# Antibody Fv variants against a Digenea acylphosphatase

The site on this acylphosphatase from Digenea posed a mixed chemical problem. Its helices and neighboring loops placed aromatic and aliphatic side chains among charges of both signs, so a binder had to cover nonpolar surface while accommodating the polar groups beside it. All structures and outcomes described here were computed, and none was measured.

Target sequence: MSRLRKCDFEVFGRVQGVFFRKYASEYARKLDLVGWIKNTENNTVCGTFEGNEESVNLFKKWLTTTGSPKSRIDRCEFSSEKSIAERNFEGFVIRR

Starting antibody Fv: VH: EVKLHQSGAELVNPGASVKISCKAPGYFFSSYYIEWVKQRPGHGLEWIGEINTYKGKTNYNEKFKDKATFTADTSSNTAYMQLSSLTSDDSAVYYCAKLVYIYWGQGTTVTVSS VL: DIELTQSPSSMYASLGERVTITCKASQDNVILFNWFQQKPGKSPKTLIYHINLLQDGVPSRFSGSGSGQDYSLIISSLEFEDMGIYYCLQRGVSFSTFGGGTKLELK

The two are predicted to dock like this:
């Protein structure tokens, strides 16, 4: 089977009110990533994603450099990065 | 290293069917959509549709809905596209691609004899 | 459906010239945008993904830009090996669309 990775993230910048979660979730699903994404009270976007290592790396680059069309990404922090034996979510969902 | 291997060229009669294969390593096959693309001389690249090889879900371009059928076999790490009721308009090079078009197969030429 | 209008359909350019190829999407809901190069008899090769990221092994003279509906591929200084056909691609939620292609020939 594929090498599976897990990664937590937080994106800083103009990332709320710009459809960021919509575009991110659509791309994550296309990459067969599972996990979740939400807006925070600190005007950031955070979440977690799991999947094949190549998909994880592509999503990390998207979160760091691309974002939704009207977003401005100032930085993205990744944490809790590790290999996993299996996916721990059923799909990729927007929370709250 | 080659990520996607497609079956060889096909010469077929009008009205027949053809089945094109696209094989990938198992670590690569079951995690991603496979996209299918048509290229006729002078007509550029045209999206046929996609299959999720993990969930089996398919999504077809409406133009090809009655022409193409996607299947996948995880035991052989192979995706298939069947083209039915072939006409001269189906003569083309057909590609498979993965990871949102970052990896492409080498192409399969289908020629429908007149 | 999202259409991509790629311009020009063909062009001649001199070695060392700056080359710009454009694609205009009919709607501004593009999720992903990529650029490919295709040589005669070969499959497409990805040059740029995520609008402006270079694929590994692609020379730095290639760059991509754009947002919304307007996207560009730029070759800062044309080299002989850059001859071929260039395609843009957009991906929406459920549909992929290719531009019509640009044939780039030496002047």
């Amino acid at each position: 089977m594929s090498r599976l990775r897990k990664c937590d993230f937080e994106v800083f910048g103009r990332v709320q009110g710009v459809f960021f979660r919509k575009y991110a979730s659509e791309y994550a699903r296309k990459l067969d990533l599972v996990g979740w994404i939400k807006n925070t009270e600190n005007n950031t976007v955070c979440g977690t994603f799991e999947g094949n290592e190549e998909s994880v790396n592509l999503f990390k680059k998207w979160l760091t450099t691309t974002g939704s069309p009207k977003s401005r990404i100032d930085r993205c922090e990744f944490s809790s990065e590790k290999s996993i034996a299996e996916r721990n979510f059923e799909g990729f969902v927007i929370r709250r | 290293e080659v990520k996607l291997h497609q079956s060889g060229a096909e010469l077929v009669n009008p009205g027949a069917s053809v089945k094109i294969s696209c094989k990938a390593p198992g670590y690569f096959f079951s995690s991603y959509y496979i996209e299918w693309v048509k290229q006729r001389p002078g007509h550029g690249l045209e999206w046929i549709g996609e299959i999720n090889t993990y969930k089996g879900k398919t999504n077809y371009n409406e133009k090809f809905k009655d022409k193409a059928t996607f299947t996948a076999d995880t035991s052989s790490n192979t995706a298939y596209m069947q083209l039915s009721s072939l006409t001269s308009d189906d003569s083309a090079v057909y590609y498979c691609a993965k990871l949102v078009y970052i990896y492409w197969g080498q192409g399969t030429t289908v020629t429908v004899s007149s | 459906d999202i259409e991509l209008t790629q311009s020009p359909s063909s062009m001649y350019a001199s070695l060392g010239e700056r080359v710009t190829i454009t694609c205009k999407a009919s709607q501004d809901n593009v999720i992903l945008f990529n650029w490919f190069q295709q040589k005669p008899g070969k499959s497409p090769k990805t040059l740029i993904y995520h609008i402006n990221l270079l694929q590994d092994g692609v020379p730095s003279r290639f760059s991509g830009s754009g947002s919304g509906q307007d996207y560009s591929l730029i070759i800062s200084s044309l080299e002989f090996e850059d001859m071929g056909i260039y395609y843009c691609l957009q991906r929406g939620v459920s549909f992929s669309t290719f531009g019509g292609g640009t044939k780039l020939e030496l002047k």

Numbering runs sequentially along each chain and follows no antibody scheme. Binder residues always carry VH or VL, and residues without a prefix belong to the target.

In the starting model, VH Leu99 and VH Ile102 rested on Leu58, while VL His50 hydrogen-bonded to Tyr27 and lay against Leu58 and Trp62. Lys30 formed a salt bridge with VH Glu50 and was flanked by VH Tyr33, VH Val100 and VL Arg91. Each variant was built on the running best and compared with it.

1. VH Tyr32→Ser left predicted binding about the same. The CDR-H1 tyrosine had packed against and hydrogen-bonded to Asn52, with a backbone hydrogen bond to Asp32. Serine gave these up and settled against Leu31, suggesting that the ring was dispensable. The starting design remained the running best.

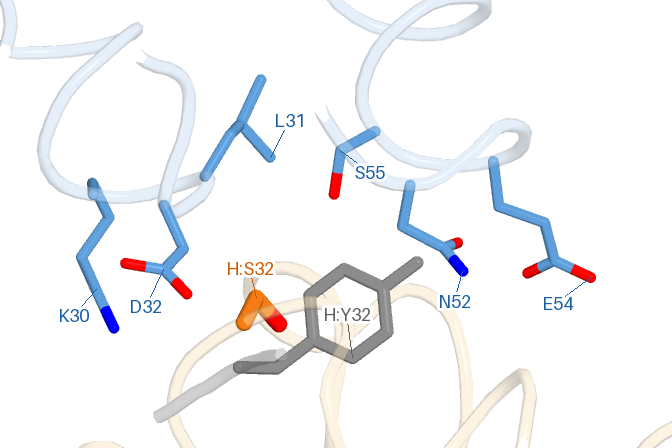
VH Tyr32→Ser near Leu31, Asp32 and Asn52, with the old side chain gray, the new one orange and target residues blue. Throughout, dashed lines are the polar contacts of just the one model drawn; the text goes by what most predictions agree on, which may be fewer bonds.

2. VH Lys55→Arg with VL His50→Ile came out behind in the prediction. The variant could not be placed reliably on the target, so its contacts were unknown. VH Lys55 had only grazed Glu90, whereas VL His50 had engaged Tyr27, Leu58 and Trp62. Losing a ring able to both pack and hydrogen-bond seemed the likelier cause, although neither mutation was tried alone. Both were dropped.

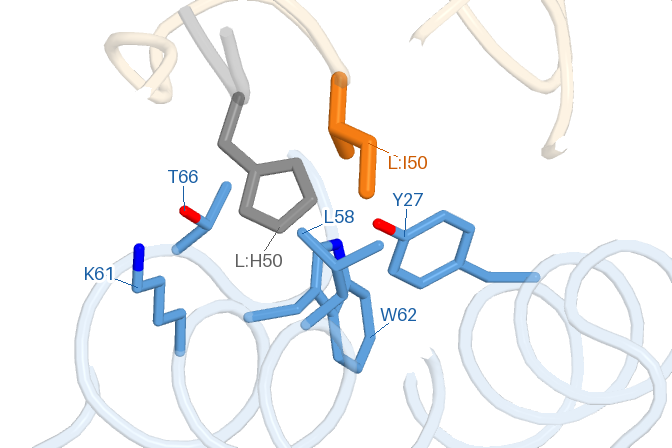
VL His50→Ile with Tyr27, Leu58, Lys61 and Trp62.

3. VH Tyr54→Arg made the modelled interaction much stronger. The CDR-H2 tyrosine had made no lasting contact. Arginine formed a salt bridge with Asp32 and packed against Arg87 despite their shared charge. Elsewhere, VL Ile31 gained contact with Tyr27, and VH Tyr32 lost its backbone bond to Asp32. The long, positive side chain probably helped by reaching a carboxylate that tyrosine had left unused. This became the running best.

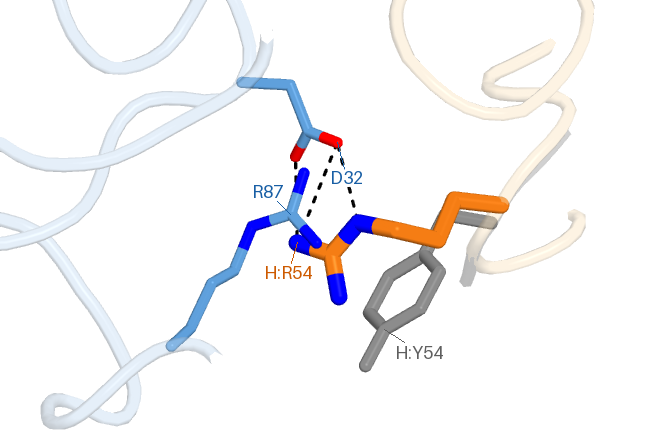
VH Tyr54→Arg with Asp32 and Arg87.

4. The combination of VH Tyr27→His, VH Ser31→Met and VH Glu35→Gln was predicted to bind far worse. Beforehand, VH Tyr27 had touched Met1 and made a backbone hydrogen bond to Asn52, VH Ser31 had sat against Asn52, and VH Glu35 had paired with Lys30. No dependable binding arrangement emerged afterward. Neutralizing the acid or crowding Asn52 with methionine could each have contributed, and the set was discarded.

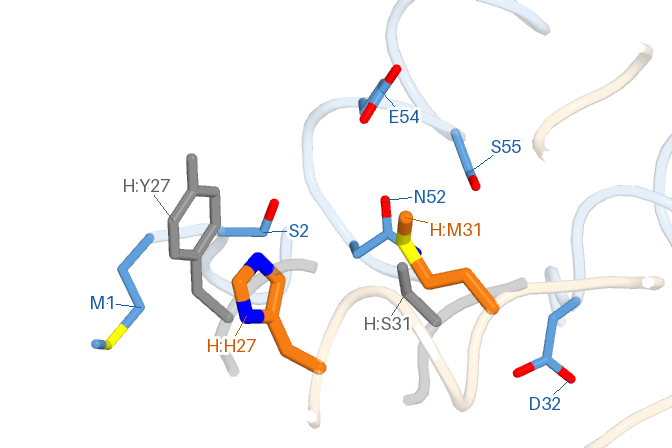
VH Ser31→Met and VH Tyr27→His with Met1, Ser2, Asn52 and Ser55.

5. With VH Phe28→Tyr and VL Leu32→Ile, the variant came out far ahead in the prediction. VH Phe28 had packed against Glu54, while its replacement only brushed Met1. VL Ile32 lay on Tyr27 as leucine had, and VH Val100 lost contact with Lys30. These contacts did not explain the gain, and neither mutation could be credited separately. Both were carried into the new running best.

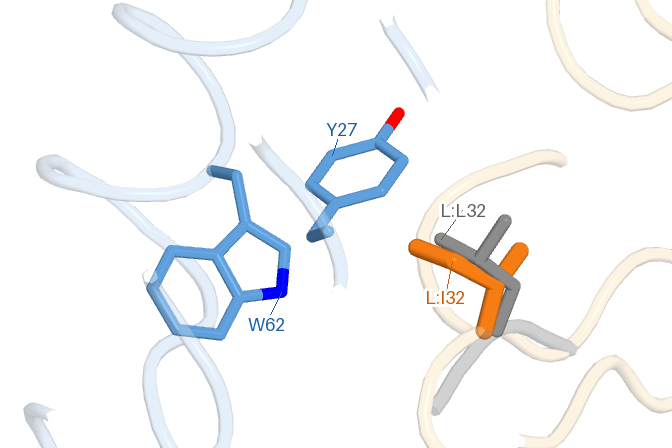
VL Leu32→Ile with Tyr27 and Trp62.

6. VH Tyr33→Ala was expected to hurt badly. The CDR-H1 ring had lain against Lys30, which alanine scarcely reached. VH Asn52 also lost its hydrogen bond to Asp32, and VH Ile102 left Leu58, although VH Tyr28 gained contact with Glu54. The ring probably covered the lysine's hydrocarbon stem and helped seat the neighboring loops. Tyrosine was retained.

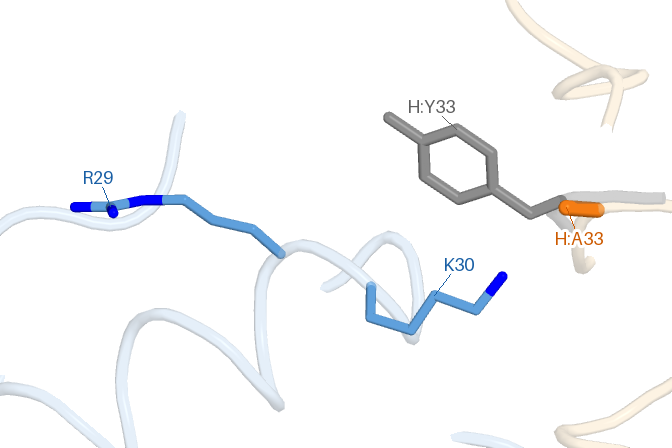
VH Tyr33→Ala with Arg29 and Lys30.

7. Pairing VH Tyr103→Lys with VL Asp28→Phe gave a much weaker modelled interaction. The CDR-H3 tyrosine had just reached Glu54, and lysine found no stable partner. In CDR-L1, the backbone hydrogen bond from VL position 28 to Tyr23 survived. Such small contact changes left the large loss unexplained, and neither mutation was kept.

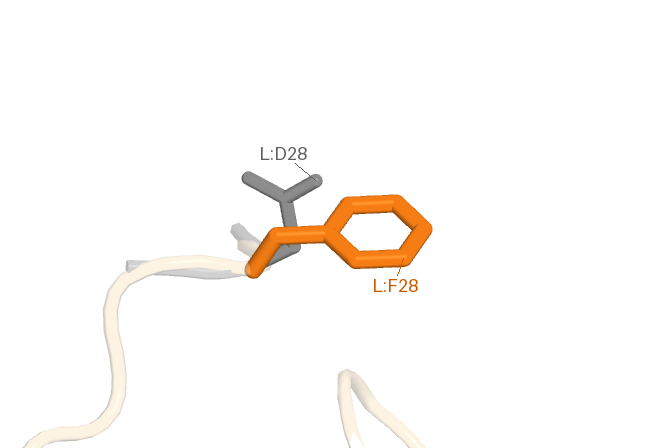
VL Asp28→Phe, with no target residue near enough to be drawn.

8. VH Gly26→Pro plus VH Glu35→Thr was expected to make a far weaker binder. Neither position held a steady target contact in the running best or in the variant, so direct contacts offered no explanation. Proline may have constrained CDR-H1, or threonine may have removed a useful negative charge, since VH Glu35 had paired with Lys30 in an earlier model. The running best stood.

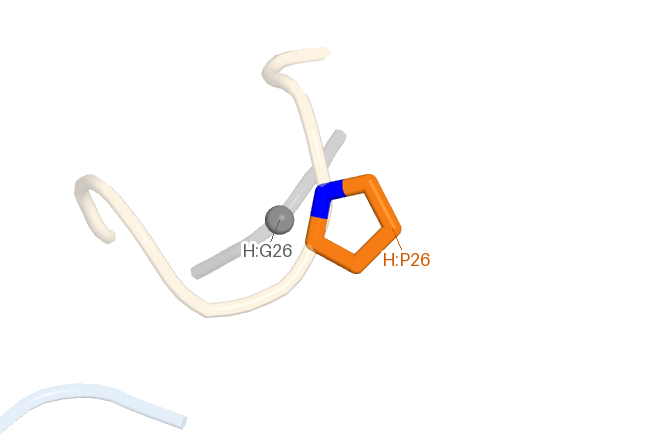
VH Gly26→Pro, with no target residue within drawing range.

9. VH Tyr32→Phe made no appreciable difference to the prediction. In the running best, this tyrosine had packed against and hydrogen-bonded to both Asn52 and Glu54. Phenylalanine, lacking the hydroxyl, kept only the packing on Asn52. Together with the serine variant, this suggested that the tyrosine's hydrogen bonds added little overall. The mutation was not adopted.

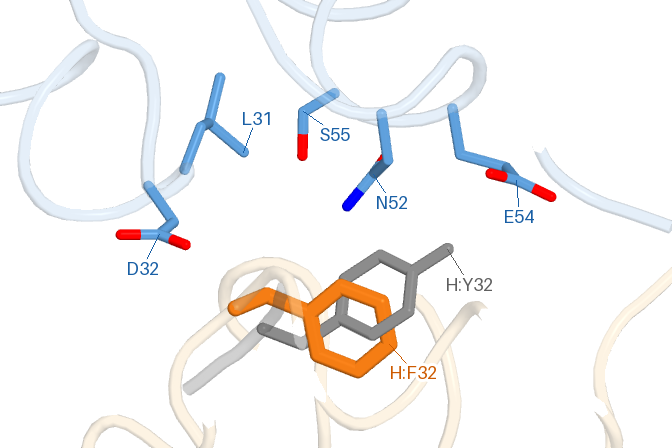
VH Tyr32→Phe with Asn52, Glu54 and Ser55.

10. A variant carrying VH Tyr32→Asp, VL Leu53→Asp and VL Val93→Ala was predicted to bind better. VH Asp32 traded the tyrosine's contacts with Asn52 and Glu54 for packing on Leu31. In CDR-L2, leucine had only skimmed Lys61 and Thr65, whereas VL Asp53 packed against both and hydrogen-bonded to Thr65. VL Ala93 largely gave up valine's contact with Glu26. Elsewhere, VH Tyr27 gained contacts with Arg3 and Asn52, VH Tyr28 met Glu54, and VL Tyr49 lost its hydrogen bond to Lys61. An acid plausibly suited the lysine and threonine patch, but its share was not isolated. All three mutations entered the running best.

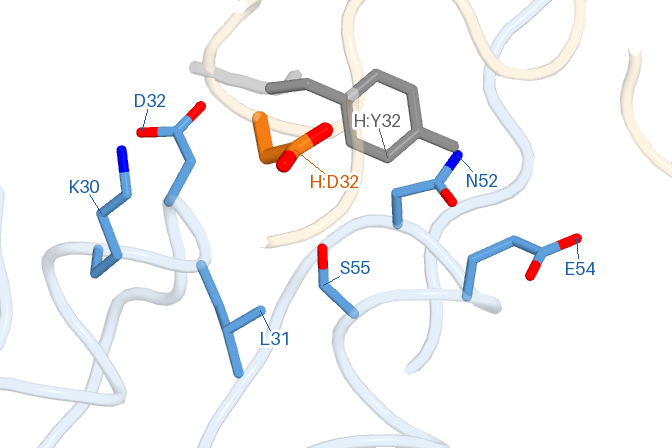
VH Tyr32→Asp with Leu31, Asp32, Asn52 and Glu54.

11. Together, VH Glu50→Trp, VH Arg54→Asp and VL Ile31→Leu fell far behind in the prediction. Tryptophan lost the salt bridge to Lys30 and made no consistent contact. VH Asp54 put a negative charge beside Asp32, where arginine had supplied an opposite one. VL Leu31 preserved the packing on Tyr23, Glu26 and Tyr27, while several CDR-H1 contacts disappeared. The broken charge pairs were the most plausible cause, and the variant was set aside.

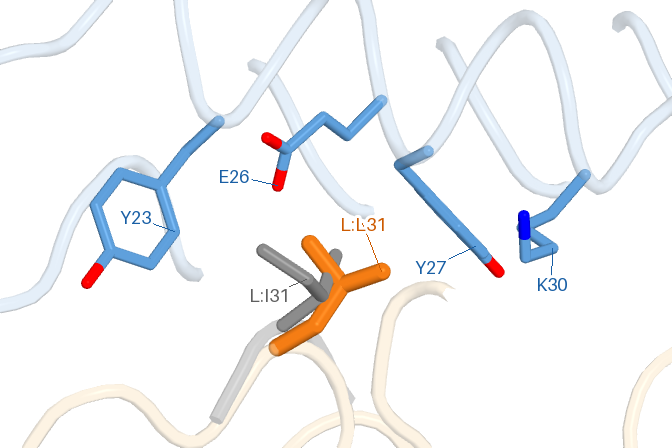
VL Ile31→Leu with Tyr23, Glu26 and Tyr27.

12. After VH Val100→Asp, the modelled interaction became much weaker. The CDR-H3 valine had packed against Lys30. Aspartate did not pair with that lysine, instead contacting and hydrogen-bonding to Tyr27. The VH Glu35 salt bridge to Lys30 and the VL Asp28 backbone bond to Tyr23 were lost, though VL Ala93 gained a backbone bond to Lys30. Burying a carboxylate here probably cost more than the new bonds repaid, and valine stayed.

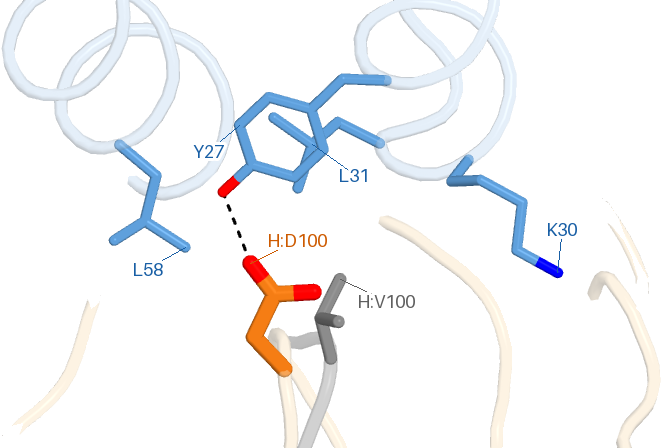
VH Val100→Asp with Tyr27, Lys30, Leu31 and Leu58.

13. VL Arg91→Glu was expected to hurt binding. The CDR-L3 arginine had packed against Lys30 despite their like charges, and glutamate kept that packing while adding a salt bridge. However, VH Val100 lost Lys30, VH Asp32 lost Leu31, and VH Ser31 lost its backbone bond to Ser55. With VH Glu35 and VH Glu50 already serving the lysine, another acid may have added little while unsettling the VH loops. Arginine was kept.

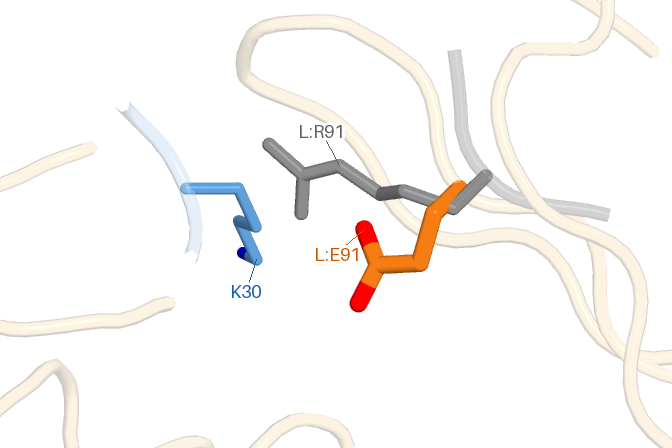
VL Arg91→Glu with Lys30.

14. VH Tyr27→Leu, VH Leu99→Ile and VL Ile32→Glu were together predicted to bind much worse. VH Leu27 touched Ser2 in place of Arg3 and Asn52. VH Ile99 lost leucine's packing on Glu54 and Leu58, perhaps because it branches closer to the backbone. VL Glu32 stayed on Tyr27 and added a hydrogen bond, but the bonds from VH Glu35 to Lys30 and VH Asn52 to Asp32 vanished. No single mutation could be blamed, and none was retained.

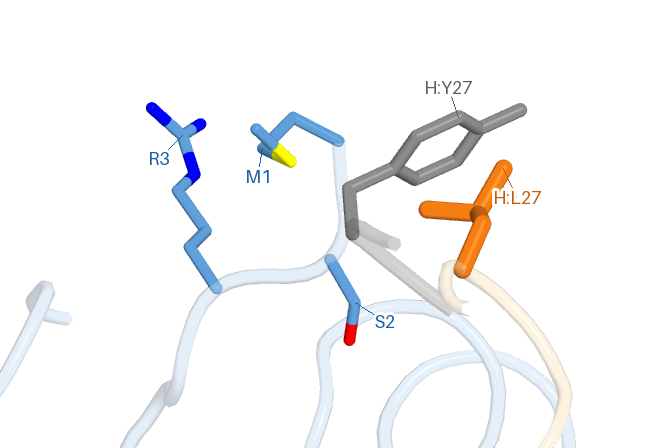
VH Tyr27→Leu with Met1, Ser2 and Arg3.

15. VH Gly26→Asn with VH Arg54→Ser gave an expected weaker binder. VH position 26 stayed at the fringe near Met1. Serine scarcely reached Asp32, losing arginine's salt bridge and its packing on Arg87, and CDR-H1 contacts with Arg3, Leu31 and Ser55 also went. This fitted the earlier evidence for arginine, although replacing glycine may have contributed. The running best was unchanged.

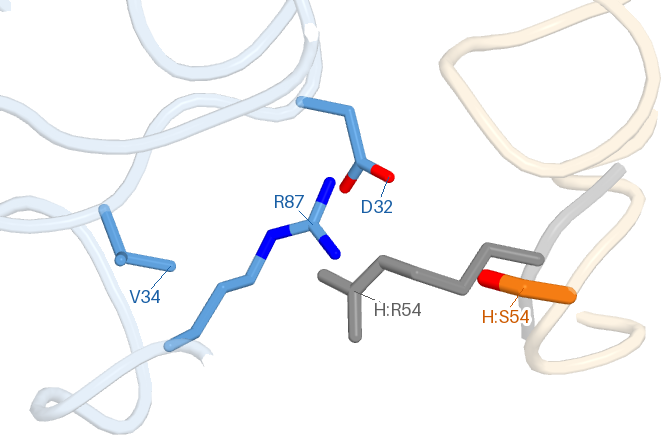
VH Arg54→Ser with Asp32, Val34 and Arg87.

The best design overall was variant 10, which had a confidently modelled interface and was predicted to bind far better than the start. It carried VH Phe28→Tyr, VH Tyr32→Asp, VH Tyr54→Arg, VL Leu32→Ile, VL Leu53→Asp and VL Val93→Ala.

Final sequence: VH: EVKLHQSGAELVNPGASVKISCKAPGYYFSSDYIEWVKQRPGHGLEWIGEINTRKGKTNYNEKFKDKATFTADTSSNTAYMQLSSLTSDDSAVYYCAKLVYIYWGQGTTVTVSS VL: DIELTQSPSSMYASLGERVTITCKASQDNVIIFNWFQQKPGKSPKTLIYHINDLQDGVPSRFSGSGSGQDYSLIISSLEFEDMGIYYCLQRGASFSTFGGGTKLELK

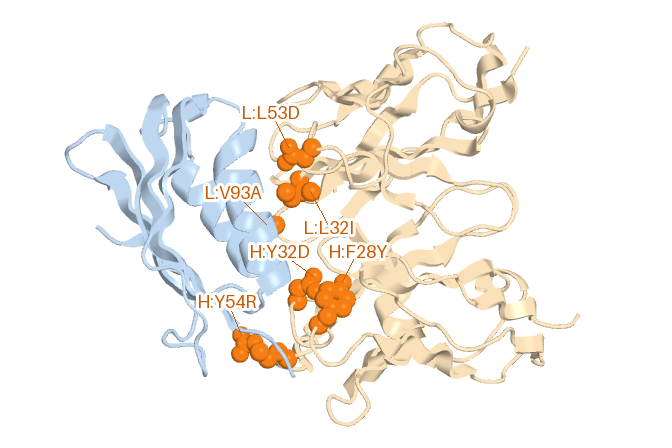
The final complex, with the target pale blue, the binder pale orange and side chains that differ from the start as orange spheres.

The predictions favored a binder that surrounded Lys30 with an aromatic ring at VH 33, a small nonpolar side chain at VH 100 and acids at VH 35 and VH 50. The clearest single gain came from arginine at VH 54, opposite Asp32. The favored designs also covered Tyr23, Tyr27, Leu58 and Trp62 with aliphatic residues at VL 31, VL 32, VH 99 and VH 102 and histidine at VL 50, and the best placed aspartate at VL 53 beside Lys61 and Thr65. Support for these choices came from contacts and combined mutations. VH 32 tolerated varied side chains.

The predictions argued against shrinking VH Tyr33, placing an acid at VH 100 or VL 91 and, less directly, replacing VH Gly26 or VH Arg54. A new hydrogen bond or salt bridge was not enough to improve predicted binding when the surrounding contacts were lost.